The target was maintenance system killer protein: MQRTAYHINEVLKLLDKAKDDGATVNMKAWTQDGQTIDYTGWLVRGGSWRGGFHRLVNPANGEVRTVPDIFIFNFLGKPVYL

The starting antibody Fv, with its heavy and light chains each numbered sequentially, was: VH: QVQLVQSGAEVKKPGSSVKVSCKASGGPISVYTISWVRQAPGQGLEWMGWINLLSDRTNYAQKFQGRVIITADESSNTAYMELNSLKSEDTAVYYCAKAARTKYTPDSPSPTIYFDIWGQGTMVTVSS VL: DIVLTQTPLSLPVSLGDQASISCRSSQSLQLSKGNTRLHWYLQKPGQSPKLLIYKASNRESGVPDRFSGSGSGTDFTLKISRVEAEDLGVYFCSQGLFNSGVTFGAGTKLELK

All structures and binding outcomes described here were computational predictions, and none was measured.

## Design 1

The mutation heavy Pro111→Ile replaced a CDR-H3 proline that rested against target Asp21. The design was expected to bind about as well as the starting antibody, which remained the parent sequence. Isoleucine reached target Ala23 as well as Asp21, but the extra contact apparently added little.

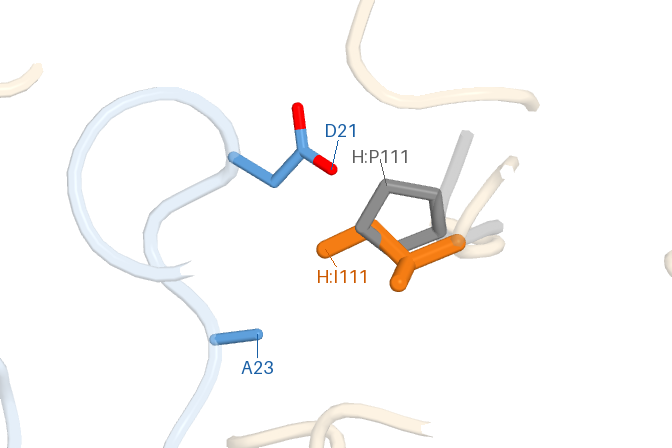
Heavy Pro111→Ile is shown beside target Asp21 and Ala23, with the old side chain gray, the new one orange and target residues blue. In every panel, a dashed line is a polar contact in that particular model; the text goes by what most predictions agree on, which may be fewer bonds.

## Design 2

Heavy Pro109→Leu/light Phe98→Tyr altered CDR-H3 and CDR-L3 together. The proline's backbone had hydrogen-bonded to target Lys17, while the phenylalanine only grazed target Asp21. A stronger binder was predicted, and this design became the parent sequence.

Leucine kept the backbone bond and added a nonpolar contact with target Leu14, while tyrosine settled against target Asp21. Heavy Tyr104 left target Leu14 and formed hydrogen bonds to target Lys17 and Asp21, although heavy Arg57 lost its bond to the backbone of target Asp20. Better packing and the new bonds probably helped, but neither mutation could be credited alone.

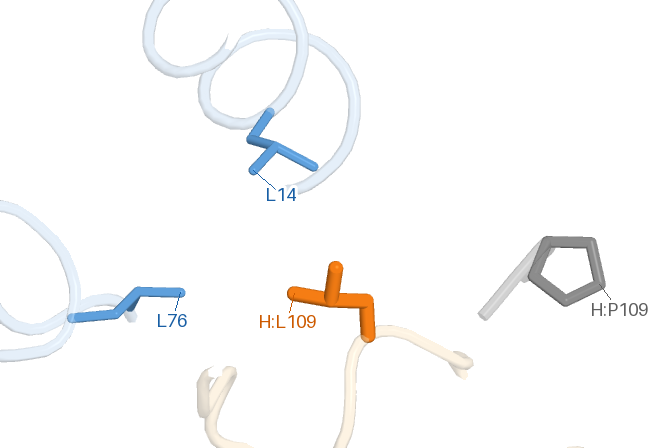
Heavy Pro109→Leu is shown near target Leu14 and Leu76, with the old binder superimposed on the new pose.

## Design 3

In CDR-H3, heavy Pro106→Leu removed a ring that lay against target Leu76 and Lys78. The result was expected to be a much weaker binder. It could not be placed reliably on the target, so its contacts were unknown. Proline restricts backbone rotation, and the loop may have depended on that restraint.

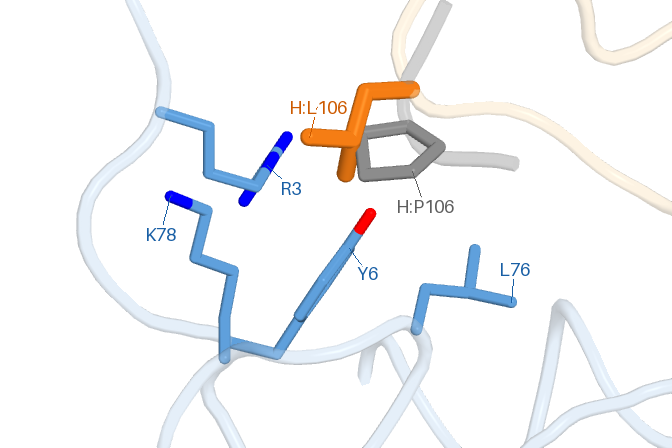
Heavy Pro106→Leu is shown with target Arg3, Tyr6, Leu76 and Lys78.

## Design 4

Heavy Ser110→Gln lengthened a CDR-H3 residue that had no persistent contact with the target. Predicted binding was essentially unchanged, and serine was retained. Glutamine found no partner either, which probably explained the tolerance.

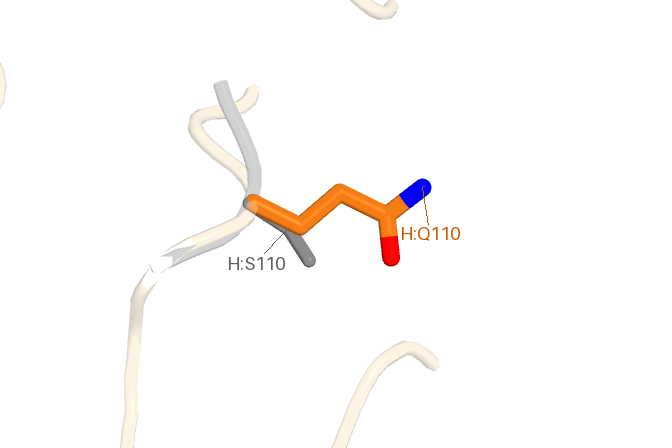
Heavy Ser110→Gln is shown with no target residue close enough to draw.

## Design 5

Heavy Val31→His changed a CDR-H1 residue that touched target Leu43 and Pro59. The design was expected to be a comparable binder and was not carried forward. Histidine met the same pair, suggesting that this patch accepted either side chain. Elsewhere, heavy Asn52 gained hydrogen bonds to the backbone of target Lys19 and Asp20, while heavy Tyr104 lost its packing against target Asp21.

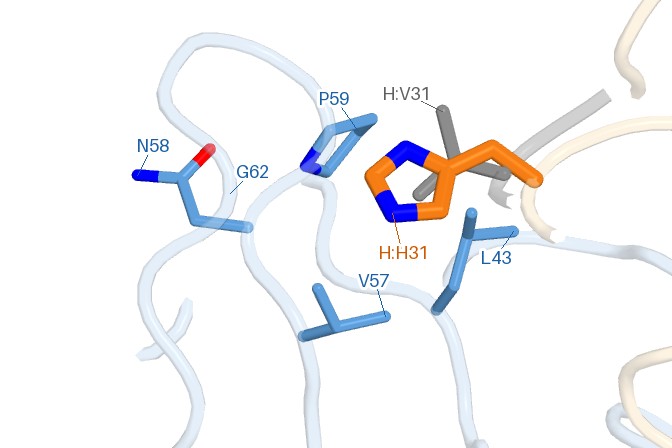
Heavy Val31→His is shown among target Leu43, Val57, Asn58, Pro59 and Gly62.

## Design 6

Heavy Pro106→Tyr put an aromatic residue in place of the proline adjoining target Leu76 and Lys78. This was predicted to give a weaker binder. Tyrosine kept the contact with target Lys78 but lost Leu76. Together with the leucine result, this suggested that proline's compact shape or rigidity mattered more than added bulk.

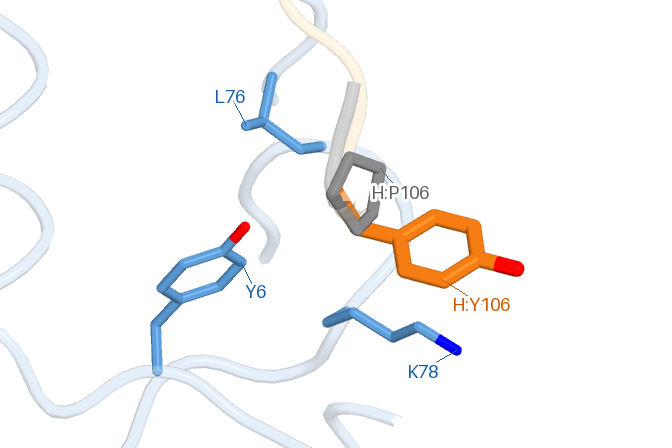
Heavy Pro106→Tyr is shown with target Tyr6, Leu76 and Lys78.

## Design 7

Heavy Thr102→Gly removed the side chain from a CDR-H3 residue whose backbone hydrogen-bonded to that of target Thr24. Little change in binding was expected, and the parent sequence stood. Glycine preserved that bond and made another to target Thr24, while heavy Arg101 shifted from target Pro59 to Leu43. The threonine side chain therefore seemed dispensable.

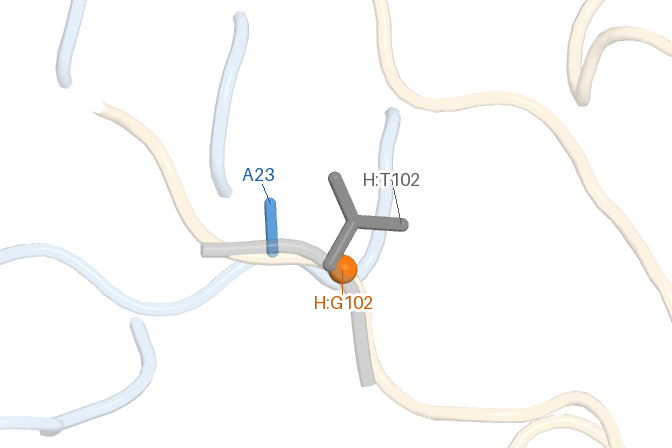
Heavy Thr102→Gly is shown beside target Ala23.

## Design 8

Heavy Pro28→Asp/Arg101→Leu combined mutations in CDR-H1 and CDR-H3. The proline had brushed target Asn61 and Gly62, and the arginine had leaned on target Pro59. The design was expected to be neither a stronger nor a weaker binder and was set aside. Aspartate made no lasting contact, whereas leucine covered target Leu43 and Pro59. Any gain may have been offset because heavy Arg57 traded its salt bridge with target Asp20 for packing and a backbone bond.

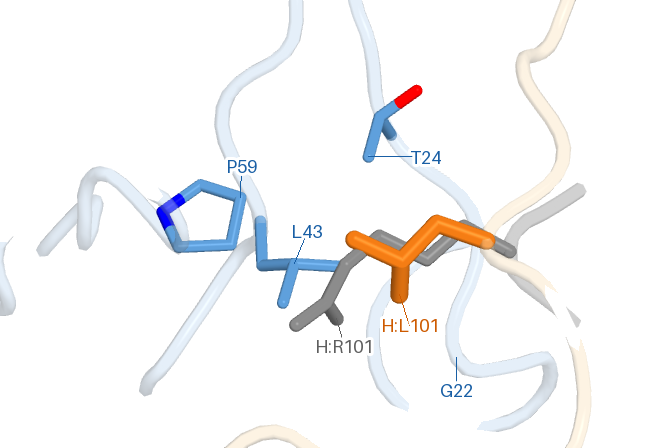
Heavy Arg101→Leu is shown with target Gly22, Thr24, Leu43 and Pro59.

## Design 9

Heavy Thr102→Asn placed an amide at the position that paired with the backbone of target Thr24. This design was expected to be a much stronger binder, and it became the parent sequence.

Asparagine maintained the pairing and fitted against target Ala23. Heavy Asn52 gained a hydrogen bond to the backbone of target Lys19, and light Tyr98 gained one to that of target Asp21, although heavy Arg101 and Pro111 lost some packing. Since glycine had merely matched threonine, the benefit probably came from something asparagine added, perhaps a closer seating of the neighboring loops.

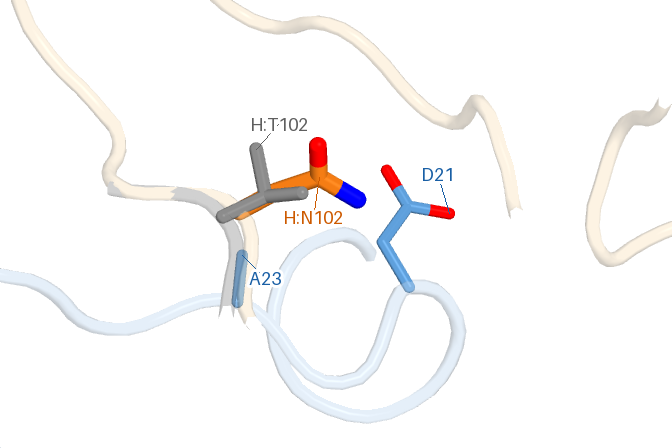
Heavy Thr102→Asn is shown next to target Asp21 and Ala23.

## Design 10

Heavy Ser55→His/Leu109→Ile changed a CDR-H2 serine that touched target Lys19, along with the leucine that contacted target Leu14 and bonded through its backbone to Lys17. A much weaker binder was predicted.

Histidine added contact with target Arg45 and a hydrogen bond to the backbone of target Val44. Isoleucine packed against target Leu14 and Lys17 but lost the backbone bond. Heavy Tyr104 also lost its bond to target Lys17, as did heavy Asn52 to target Lys19. The added contacts apparently could not compensate, though either histidine's bulk or isoleucine's β-branching could have been responsible.

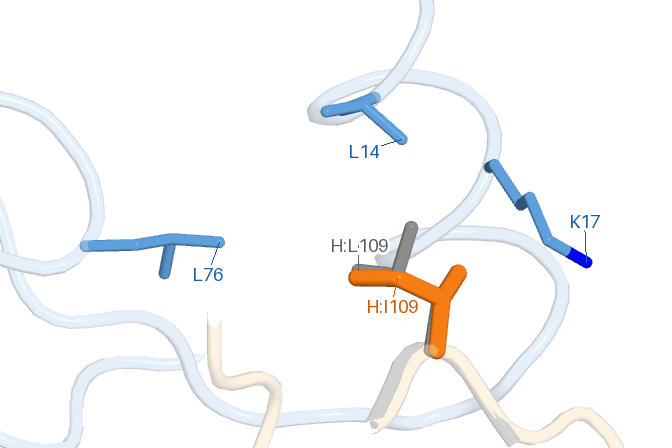
Heavy Leu109→Ile is shown with target Leu14, Lys17 and Leu76.

## Design 11

Heavy Asp56→Glu extended a CDR-H2 residue that made no stable contact with the target. The design was expected to be a weaker binder. Glutamate also stayed unengaged, so the effect was presumably indirect. Among several shifts, heavy Asn52 and light Tyr98 lost their hydrogen bonds to the target backbone.

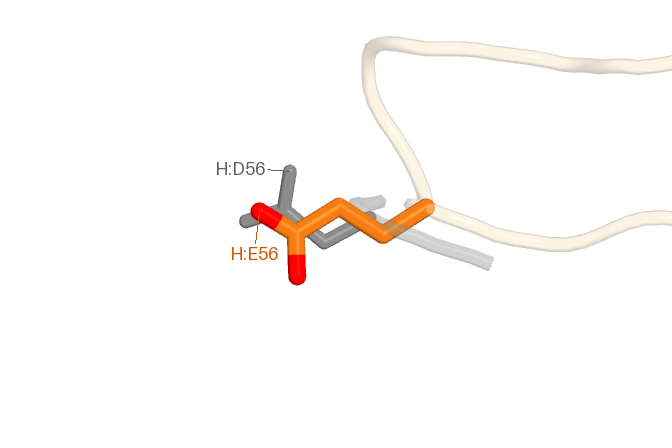
Heavy Asp56→Glu is shown without target residues, none being near enough to draw.

## Design 12

Heavy Pro111→Glu/light Tyr98→Glu introduced two acidic side chains. The proline had skimmed target Lys17 and Asp21, while the tyrosine lay against target Asp21 and bonded to its backbone. The pair was predicted to make a far weaker binder.

Heavy Glu111 contacted target Asp21 and Ala23, while light Glu98 gave up the tyrosine's interactions and brought a negative charge close to that same aspartate. Repulsion was a likely cause, although the mutations were not tested separately.

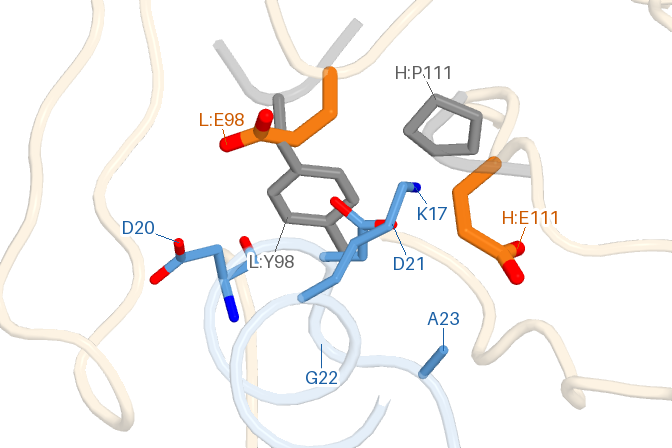
Heavy Pro111→Glu/light Tyr98→Glu is shown with target Lys17, Asp20, Asp21, Gly22 and Ala23.

## Design 13

In CDR-H2, heavy Arg57→Lys exchanged the basic residue that formed a salt bridge with target Asp20. Expected to be a stronger binder, this design became the parent sequence. Lysine preserved the bridge, and heavy Asn52 gained a bond to the backbone of target Asp20, while heavy Leu54 lost contact with target Val57. The smaller charged group may have let the loop fit more closely around the aspartate.

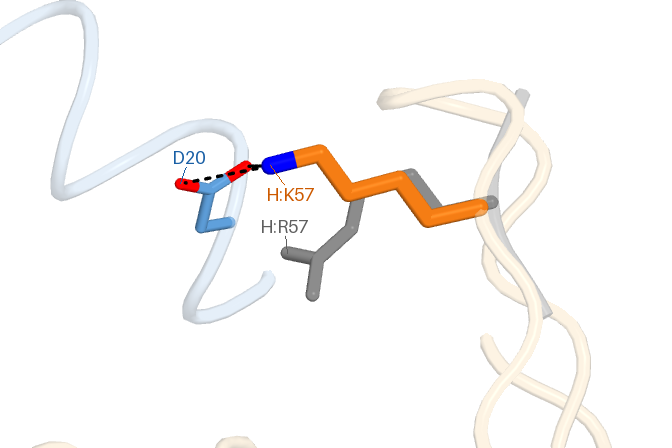
Heavy Arg57→Lys is shown beside target Asp20.

## Design 14

Heavy Lys103→Thr shortened a CDR-H3 residue in marginal contact with target Thr24 and Asn26. The prediction was for a weaker binder. Threonine hydrogen-bonded to target Thr24 and touched Val25, but heavy Asn102 lost its packing against target Ala23, and heavy Leu54 its backbone pairing with target Gly46. These losses apparently outweighed the local gains.

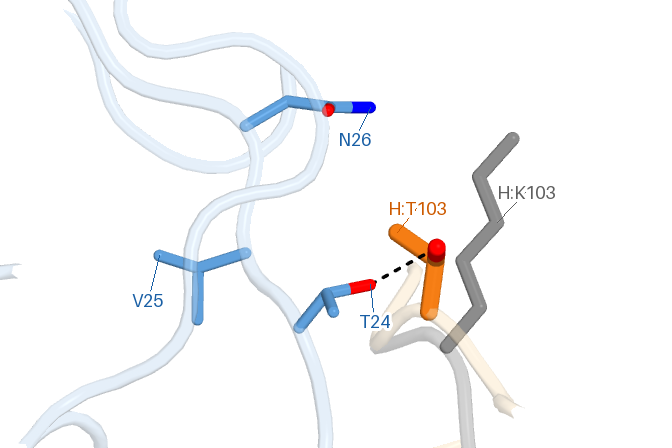
Heavy Lys103→Thr is shown with target Thr24, Val25 and Asn26.

## Design 15

Heavy Asp56→Glu was made again, now beside heavy Lys57, with the aspartate still lacking a consistent target partner. This time an equivalent binder was expected, and aspartate was kept. Glutamate neither engaged the target nor disturbed other contacts, suggesting that its earlier cost depended on the neighboring arginine.

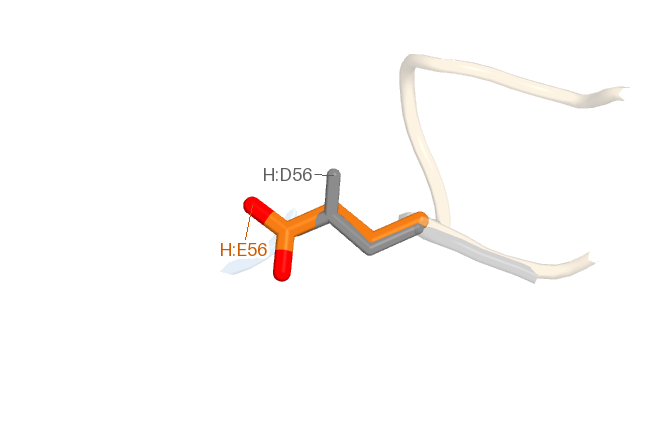
Heavy Asp56→Glu is shown with no target residue in drawing range.

## Design 16

Heavy Ala99→Ser added a hydroxyl at the base of CDR-H3, where alanine had no sustained target contact. The design was expected to be a weaker binder. Serine made no such contact either, leaving no direct explanation. A change in loop shape was possible, since heavy Asn102 slipped off target Ala23 and heavy Leu54 lost its bond to target Gly46, despite gains elsewhere.

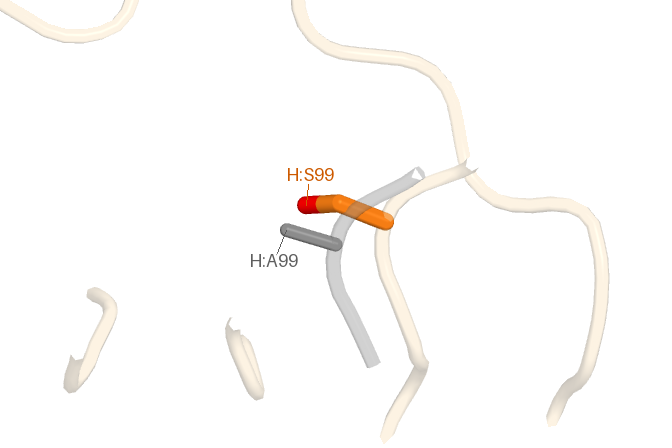
Heavy Ala99→Ser is shown with no target residue near enough to include.

## Design 17

Heavy Lys103→Thr/Ser110→Gln changed two residues with only glancing contacts, the lysine with target Thr24 and Asn26 and the serine with target Asp21. The combination was predicted to be a weaker binder. Threonine bonded to target Thr24 and glutamine just reached target Lys17, but heavy Leu54 and Asn102 lost the same contacts as in design 14. Threonine was the probable cause, having produced a similar result alone.

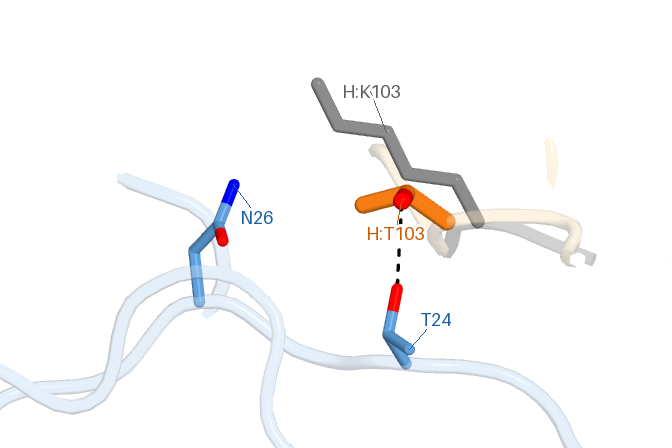
Heavy Lys103→Thr is shown beside target Thr24 and Asn26.

## What the predictions favored

Design 13 was the best overall and was expected to be a much stronger binder than the starting antibody. It carried heavy Arg57→Lys/Thr102→Asn/Pro109→Leu and light Phe98→Tyr, and its interface was modelled with confidence.

Its sequence was: VH: QVQLVQSGAEVKKPGSSVKVSCKASGGPISVYTISWVRQAPGQGLEWMGWINLLSDKTNYAQKFQGRVIITADESSNTAYMELNSLKSEDTAVYYCAKAARNKYTPDSLSPTIYFDIWGQGTMVTVSS VL: DIVLTQTPLSLPVSLGDQASISCRSSQSLQLSKGNTRLHWYLQKPGQSPKLLIYKASNRESGVPDRFSGSGSGTDFTLKISRVEAEDLGVYFCSQGLYNSGVTFGAGTKLELK

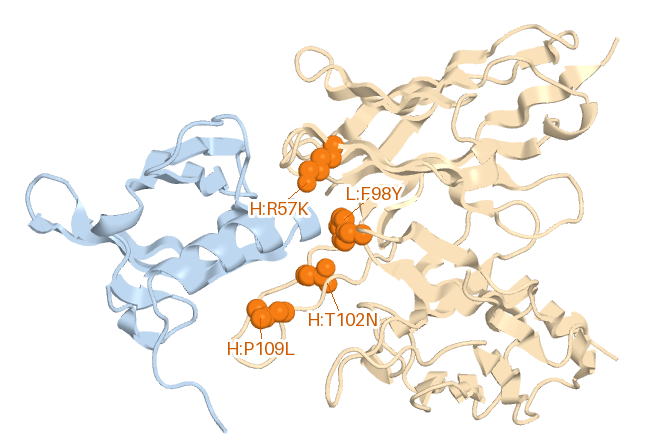
The final complex is shown with the target pale blue, the binder pale orange and the side chains that differ from the start as orange spheres.

The predictions favored an interface centered on CDR-H3. Asparagine was preferred at heavy 102, where it engaged target Asp21, Ala23 and Thr24. Heavy Tyr104, never mutated, combined broad aromatic packing with hydrogen bonds to target Lys17, Asp21 and Thr24. Proline suited heavy 106, against target Leu76 and Lys78. Leucine at heavy 109 and tyrosine at light 98 were favored as a pair, meeting target Leu14 and Asp21 respectively.

Around this center, lysine was preferred to arginine at heavy 57, opposite target Asp20. Heavy Asn52 and Leu54 bonded to the target backbone, heavy Val31 and Leu54 covered target Leu43, and heavy Glu74 in the framework formed a salt bridge with target Arg45.

The predictions disfavored larger residues at heavy 106, acidic groups near target Asp21, threonine at heavy 103, serine at heavy 99, and the heavy His55/Ile109 combination. Glutamate at heavy 56 was neutral at best. Extra contacts alone were a poor guide, because designs that gained them while losing established backbone hydrogen bonds were usually expected to be weaker binders.